Researcher: The target is a DGQHR domain-containing protein: MKKCEISIPAIKISQGKTNLYTFSMSADELWNICEINEKTEDKDDGYQRALSNSRATDIKRYIIKGNAIAPAIIISFKKDKAKFDEKTQLLTIENIPDAGWVIDGQHRLRGADLASAEDMDIQLPVVAFLDLSLEEQIQQFVTINREAKGVPTSLYYDLLKQLPVKSSTDIAKEKAAAIADVLRKDPESPFYERIVVVTSPKKGEISLNNFVRKVYPLVADEKGLFSTYSQKEVTLIIDNYYKALKSVYPNEFSLSKKRFFQTLGFGAMMNALYPVFSLVLKQEQAFRVKDIEKVLDKVSDFSFSDWDRVGTGTQAEKQAGRDFETTLKAAWSDKHSQEGSLRLS

The starting minibinder is: MSLEELLLRLKRAYENNDADDFLEVLLKLISIDDPRVEAPMFFAIIMARGGTVEDFKEFLRKYGVEDYHSDFLREVDEDPEYYEEFFGPS

Modelled complex:
């Protein structure tokens, strides 16, 4: 069985914001971890296969005659497939078939691998990038190969500027919609069949647009309060929260009220979600239904009747959410802050 | 995956506004490193954006690469119905 990882000494080279890593590696090992030929051209394309084989065969013969391959193979490792340890100066690479892309030198690599199969194994010089986005990888490929092809780099920059691009807001909205889809289809969720996609919402239902409006700011990259959590984790956070609300405030879930599935009640409770999350983590170091219940029990007598008299819209949701948050924080500031604030042994 | 399959995947990724898949397929096509792949790739992108054969020719003229891609230009001129149908909107 092959090792799960390959560890090799490497030299880190910094060029402004970009880091390069240089090392040597046997042709056989490098070939086995790179996504090159057969993954995109496994079909019988006689012309393309014949051309690729001829160049690689010529390079194999060159190596078998004892000649050196000096130009480095340039690799881009896919996200999290290689890491560099600053203290040990070791590059650790996942030993899987598609750990990285060959940006330059694919025929040299294939030729060297073929020579290895005929008992002429050589070490290849390698220059690698770690953690480039796909767009950055395309930019590096174009930059490195433009001189050899006579194709203007401005042509590729024109193509790249016109690519389909989702804004960060659009990405966050898609994530919020995906969360809604999981919750509305789960028979064990309080949201089961309560988030409507096509029809107008009835009493006790909320629209997909309203759900997305409240959730997408929480999951927005870099700026959202839950941006560090996966979609699955945020789904569980919201689901556990509503399960705990149902347990602590069962009358507000009655057929006549359905309070937290009205626009105001849903909006107010989503505004209170992160304050509740933060407090429960501080008190319980977890966010399971029972952990949330313990925290909310101190305000189990909170009256929602004033919410029948406030209006609708963003300001009403903010005020209602703040009223709940303030009551909850006050209930926890008196007795339990000392139990959780000092660790003396 | 064949060239034809990659070009169809590129077109669908564009039509679906899937930037990650579009860039992945674009990288695969570029990495084949064959001038006979580049012209169909440019054509597929231009047609996916709602362009015409003339828009493709104008693009090649703009960047001075008409001669480099002349073989593909002849193929398109010899059978425009095939290339319009293959690369046209889904």
């Amino acid at each position: 069985m092959k090792k799960c990882e390959i560890s090799i000494p490497a030299i880190k080279i910094s060029q402004g914001k970009t880091n390069l890593y240089t090392f040597s590696m046997s042709a056989d090992e490098l070939w086995n971890i790179c996504e090159i030929n057969e993954k995109t051209e496994d079909k019988d394309d006689g012309y393309q296969r014949a051309l690729s084989n001829s160049r690689a065969t010529d390079i194999k013969r060159y190596i078998i005659k004892g000649n050196a391959i000096a130009p480095a193979i340039i690799i881009s490792f896919k996200k999290d497939k290689a890491k560099f340890d600053e203290k040990t100066q070791l590059l650790t690479i996942e030993n899987i078939p598609d750990a990285g892309w060959v940006i330059d030198g694919q025929h040299r690599l294939r030729g060297a691998d073929l020579a290895s199969a005929e008992d002429m194994d050589i070490q290849l010089p390698v220059v690698a990038f770690l953690d480039l986005s796909l767009e950055e990888q395309i930019q590096q490929f174009v930059t490195i190969n433009r001189e050899a092809k006579g194709v203007p780099t401005s042509l590729y920059y024109d193509l790249l500027k016109q690519l389909p691009v989702k804004s960060s807001t659009d990405i966050a909205k898609e994530k919020a919609a995906a969360i809604a889809d999981v919750l509305r289809k789960d028979p064990e969720s309080p949201f089961y069949e309560r988030i409507v996609v096509v029809t107008s919402p009835k009493k006790g239902e909320i629209s997909l647009n309203n759900f997305v409006r409240k959730v997408y700011p929480l999951v927005a990259d870099e700026k959202g309060l839950f941006s560090t959590y996966s979609q699955k984790e945020v789904t569980l956070i919201i689901d556990n929260y509503y399960k705990a609300l149902k347990s602590v405030y069962p009358n507000e879930f009655s057929l006549s009220k359905k309070r937290f599935f009205q626009t105001l009640g849903f909006g107010a409770m989503m505004n209170a979600l992160y304050p509740v999350f933060s407090l429960v983590l501080k008190q319980e170091q977890a966010f399971r239904v029972k952990d949330i219940e313990k925290v909310l029990d101190k305000v189990s007598d909170f009256s929602f009747s004033d919410w029948d008299r406030v209006g609708t819209g963003t300001q009403a949701e903010k005020q209602a959410g703040r009223d709940f948050e303030t009551t909850l924080k006050a209930a926890w500031s008196d007795k339990h802050s000392q139990e959780g604030s000092l660790r003396l042994s | 995956m064949s060239l034809e399959e990659l070009l169809l995947r590129l077109k669908r990724a564009y039509e679906n506004n899937d930037a990650d898949d579009f860039l992945e397929v674009l990288l695969k096509l570029i990495s084949i490193d064959d001038p006979r792949v580049e012209a169909p790739m440019f054509f597929a992108i231009i047609m996916a954006r709602g362009g015409t054969v003339e828009d493709f020719k104008e693009f090649l003229r703009k960047y001075g690469v008409e001669d480099y891609h002349s073989d593909f230009l002849r193929e398109v001129d010899e059978d425009p119905e095939y290339y319009e149908e293959f690369f046209g909107p889904s």

Modeller: Every structure and change in binding here is computed, not measured.

Researcher: In binder helix 2, E24 has no steady contact, while K28 forms a salt bridge with target E35 and touches W101. With E24->R and K28->Q, would the complex be more or less stable?

Modeller: Less stable, by prediction, so both are dropped. No reliable pose emerges. Losing the salt bridge may matter, but neither substitution is isolated.

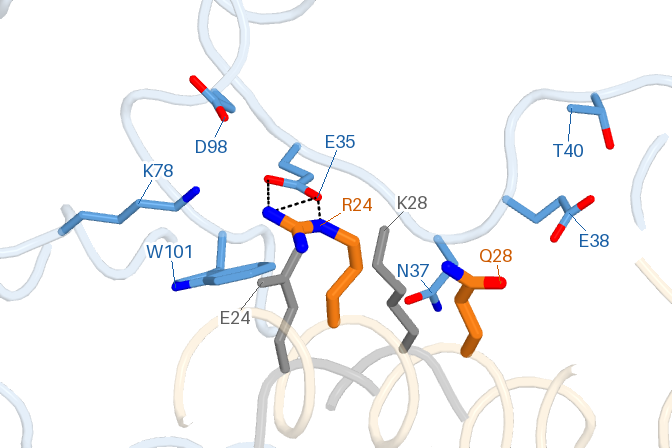
E24->R and K28->Q, old side chains gray and new orange, with target E35, K78 and W101 in blue. The close-ups each come from a single predicted structure, whose polar contacts are dashed; a bond that most other predictions lack is treated as absent in the text.

Researcher: Binder S31 grazes target Q106, Y63 contacts target S154 and L155 and hydrogen-bonds to D158, and binder V65 touches target L155. Do S31->D, Y63->L and V65->L strengthen or weaken the complex?

Modeller: They are predicted to weaken it, so the parent sequence stays. The candidate's placement is uncertain, though leucine cannot supply tyrosine's hydrogen bond, which may contribute.

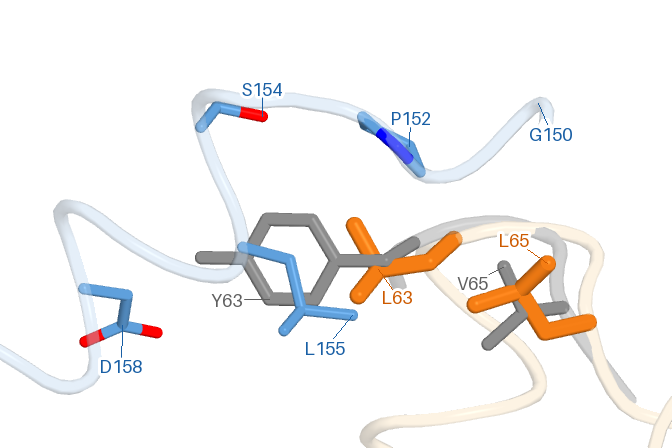
Y63->L and V65->L, laid onto the earlier pose, with target S154, L155 and D158.

Researcher: Binder F22 rests on target L163 and P164, and binder R36 on target Y47. Is F22->Y with R36->L predicted to improve on the parent sequence?

Modeller: No, it is roughly equal and is not kept. The pose shifts, with binder Y22 retaining those partners and L36 making no steady contact. Arginine's contact seems dispensable here.

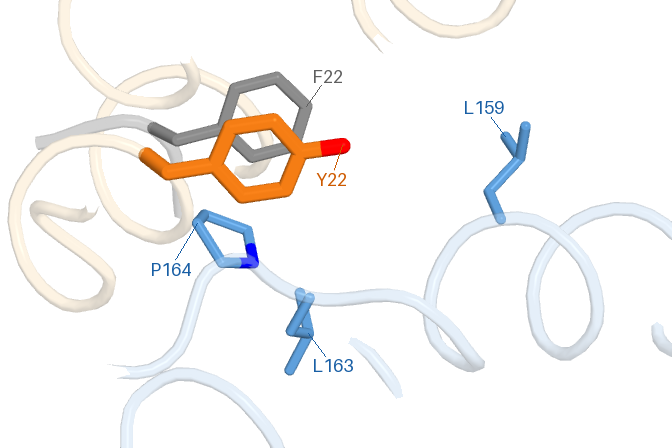
F22->Y with target L159, L163 and P164.

Researcher: H69, in binder helix 5, has no consistent partner. Would H69->Y mature affinity?

Modeller: Yes, predicted affinity rises, and this becomes the parent sequence. The tyrosine only brushes target V151, so the benefit may be indirect: binder L27 gains target Q137, and binder I30 reaches target I138 and, through its backbone, R146.

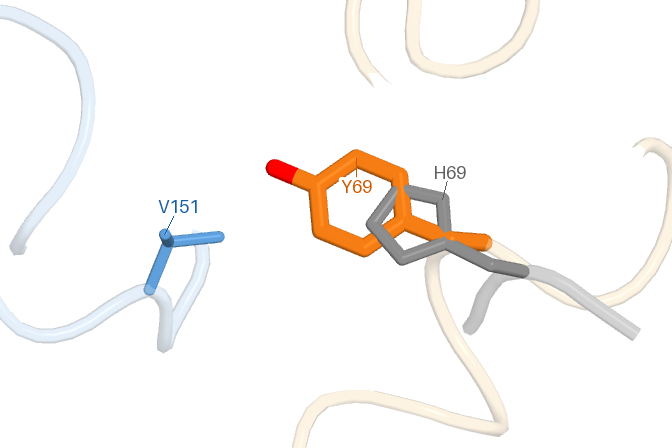
H69->Y with target V151.

Researcher: Binder L27 lies against target W101, Q137 and I138, binder I32 grazes target N37 and Q48, and binder Y69 brushes target V151. Should I worry that L27->F, I32->F and Y69->F might wreck binding?

Modeller: No, predicted binding is about unchanged, and the parent sequence stays. Binder F27 adds target I103 and F141, F32 settles against its existing partners, and binder F69 skims target L155. The extra packing brings no apparent net benefit.

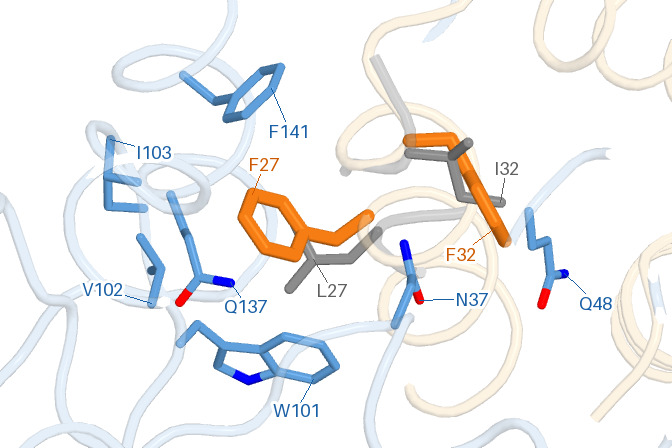
L27->F and I32->F with target N37, Q48, W101 and F141.

Researcher: Neither L3 in binder helix 1 nor D71 in helix 5 steadily touches the target. Are L3->N and D71->K worth it?

Modeller: Probably, yes. A gain is predicted, and both carry forward. Binder N3 just reaches target D42, and K71 has no steady partner, so their contacts explain little.

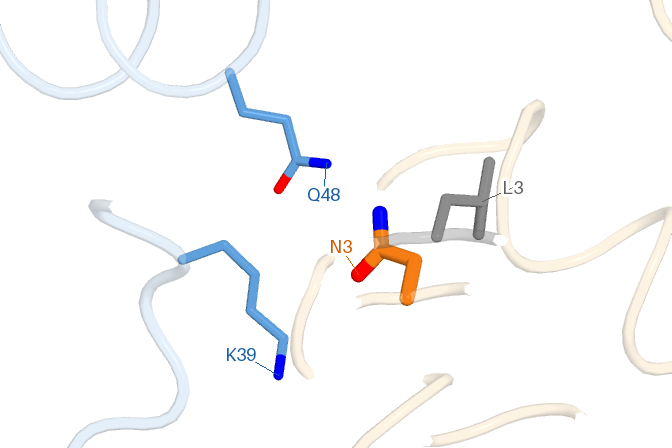
L3->N with target K39 and Q48.

Researcher: Binder L26 and L27 touch target I138, the latter also W101 and Q137. Binder F59 covers target L155, D158 and L159. Would L26->V, L27->I and F59->L make the complex more or less stable?

Modeller: Much less stable, by prediction, so they are set aside. Without a dependable pose, the cause is unclear.

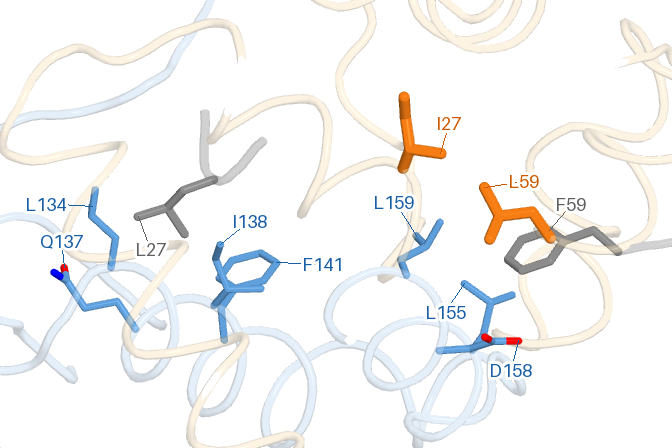
L27->I and F59->L, laid onto the earlier pose, with target Q137, I138, L155 and L159.

Researcher: Binder F22 touches target L163, while P40 in binder helix 3 lacks a steady contact. Do F22->I and P40->K strengthen or weaken the complex?

Modeller: They strengthen the modelled complex and join the parent sequence. Binder I22 contacts target L163 and P164. Binder K40 forms a salt bridge with target D44, which also hydrogen-bonds to binder N3. Engaging that acidic loop plausibly helps, but either substitution could be responsible.

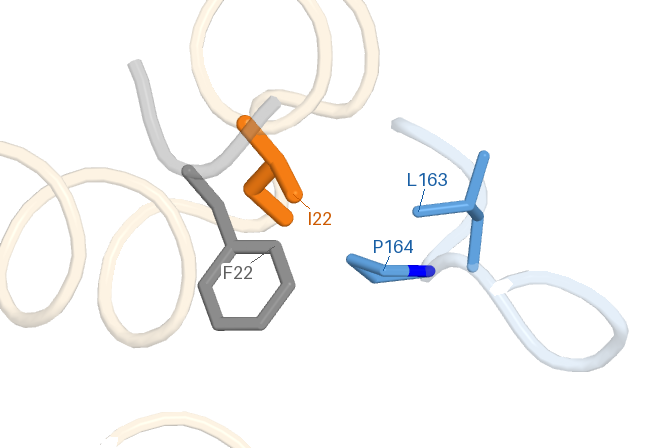
F22->I with target L163 and P164.

Researcher: Binder loop residue D34 touches target K43 and Q48 and hydrogen-bonds to the D44 and D45 backbone, despite D45's like charge. Binder Y63 contacts target P152, S154, L155 and D158. Is D34->Q with Y63->H predicted to be an improvement?

Modeller: No, a large step backward, and it is discarded. Binder Q34 trades those backbone bonds for a hydrogen bond to target D42. Binder H63 hydrogen-bonds to target S154 and D158 but misses P152. Either loss could matter.

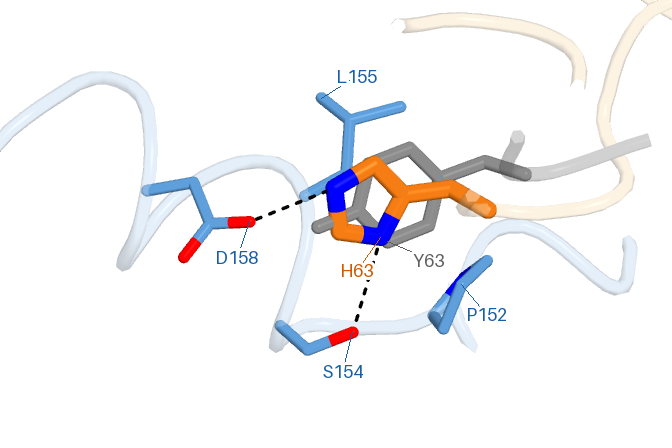
Y63->H with target P152, S154, L155 and D158.

Researcher: Binder L26 and L27 still touch target I138, the latter also W101 and Q137, while binder F59 meets target L155 and L159. Would L26->V, L27->I and F59->L mature affinity in this parent sequence?

Modeller: Yes, predicted affinity improves, and all are kept. Binder V26 retains target I138, binder I27 adds target L134, and binder L59 keeps only target L155. Binder N3 moves to target E38 and K39. The same substitutions fare far worse without F22->I and P40->K, so their effect appears to depend on that background.

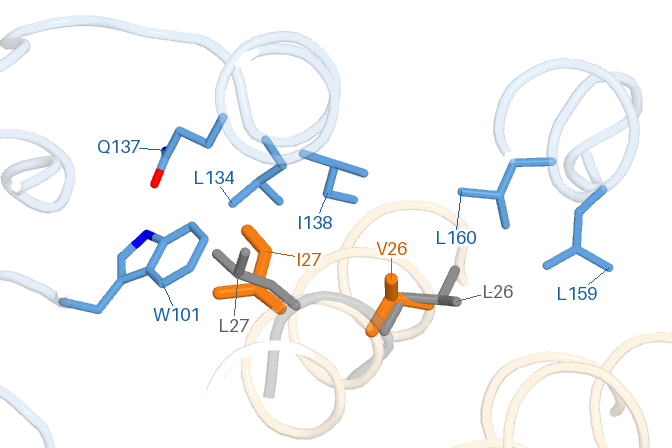
L27->I and L26->V with target W101, L134, Q137 and I138.

Researcher: Binder D18 touches target K166, binder K28 pairs with target E35, and binder F42 covers target L155, Y156 and L159. Should I worry about D18->A, K28->Q and F42->M?

Modeller: Yes, binding is predicted to worsen, so none is kept. Binder M42 preserves phenylalanine's partners, but A18 and Q28 merely graze target P164 and N37, respectively. The missing salt bridge is again a suspect.

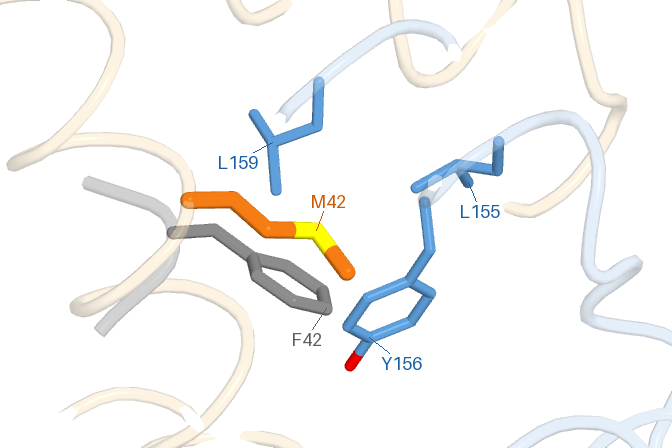
F42->M with target L155, Y156 and L159.

Researcher: In binder helix 3, R36 and E38 form salt bridges with target D42 and R146, respectively. Target Y156 hydrogen-bonds to binder E38 and touches binder M41. Are R36->K, E38->W and M41->V worth it?

Modeller: Probably not. Predicted binding falls sharply, and the parent sequence stands. The pose is unresolved, but replacing a paired carboxylate with bulky tryptophan could be costly.

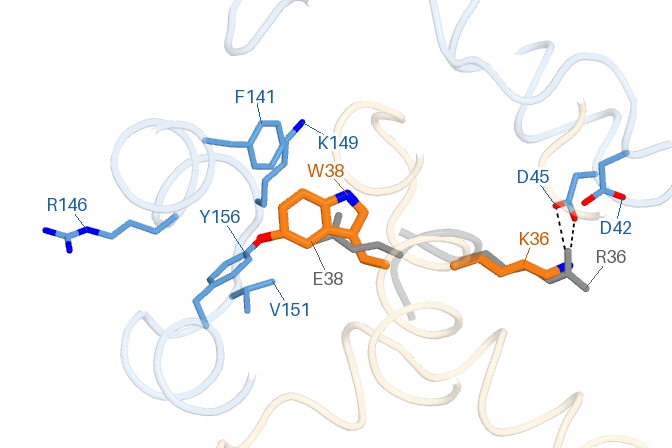
E38->W and R36->K with target D42, R146 and Y156.

Researcher: I30, in binder helix 2, nestles among target W101, I138, F141 and Y156. Would I30->D make the complex more or less stable?

Modeller: Far less stable in the prediction, so isoleucine stays. The pose shifts, and aspartate loses target W101 and I138 while gaining salt bridges to R146 and K149 and a hydrogen bond to Y156. These probably cannot repay the lost hydrophobic packing and the cost of stripping water from a charge.

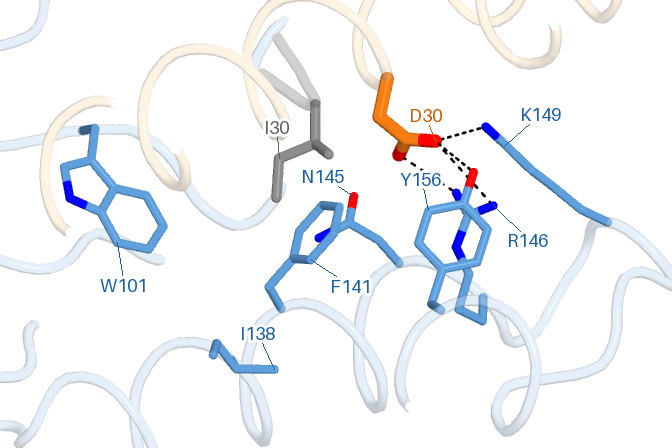
I30->D with target W101, I138, F141, R146 and Y156.

Researcher: Y63, in binder helix 4, rests on target P152 and L155 and hydrogen-bonds to D158 and the S154 backbone. Does Y63->L alone strengthen or weaken the complex?

Modeller: It weakens the modelled complex and is dropped. Leucine keeps target P152 and L155 but loses the hydrogen bonds. Since histidine keeps hydrogen bonds yet loses P152, tyrosine may suit this site by doing both jobs.

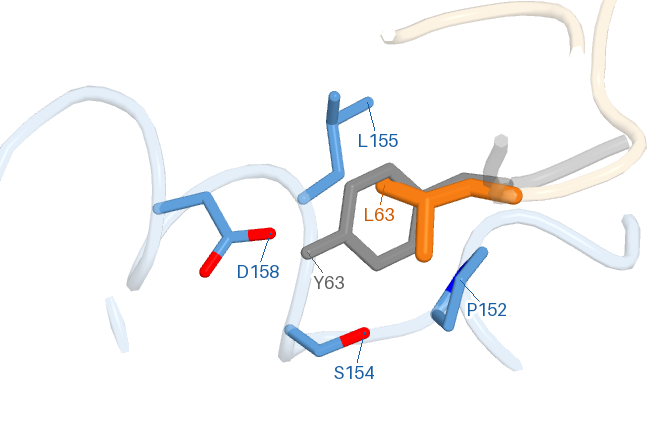
Y63->L with target P152, S154, L155 and D158.

Researcher: Binder K28 pairs with target E35, and binder I30 contacts target W101, I138, F141 and Y156. Is K28->R with I30->A predicted to be an improvement?

Modeller: No, a major step backward, and it is not adopted. Arginine preserves the salt bridge, whereas alanine packs against target F141 alone. The smaller side chain is the likelier cause, though it is not isolated.

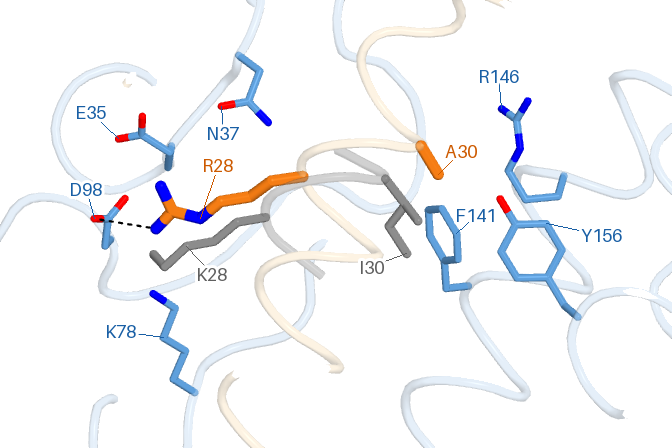
I30->A and K28->R with target E35, F141, R146 and Y156.

Researcher: Which design is best overall?

Modeller: The one carrying L3->N, F22->I, L26->V, L27->I, P40->K, F59->L, H69->Y and D71->K. It is predicted to bind far better than the start, with a confidently modelled interface: MSNEELLLRLKRAYENNDADDILEVVIKLISIDDPRVEAKMFFAIIMARGGTVEDFKELLRKYGVEDYYSKFLREVDEDPEYYEEFFGPS

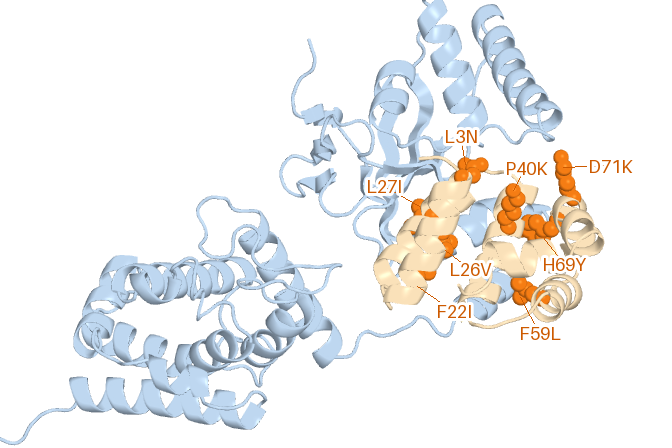
The final complex, target pale blue and binder pale orange, with substituted side chains as orange spheres.

Researcher: What does this target want from a binder?

Modeller: The predictions favor hydrophobic side chains at binder positions 26, 27 and especially 30, against the target patch around W101, I138 and F141. Binder I22 covers target L163 and P164, and binder F42 covers target L155, Y156 and L159. Single substitutions support isoleucine at binder position 30 and tyrosine at 63 and 69.

Around that core, the predictions favor complementary polar groups: binder K28 by target E35, binder E38 by target R146, and binder N3, D34 and R36 along the target loop around K39 and D42. That evidence comes from grouped substitutions and is less certain. Avoid charging or greatly shrinking binder position 30, removing the hydrogen bonds at 63, or assuming that substitutions behave alike in every parent sequence.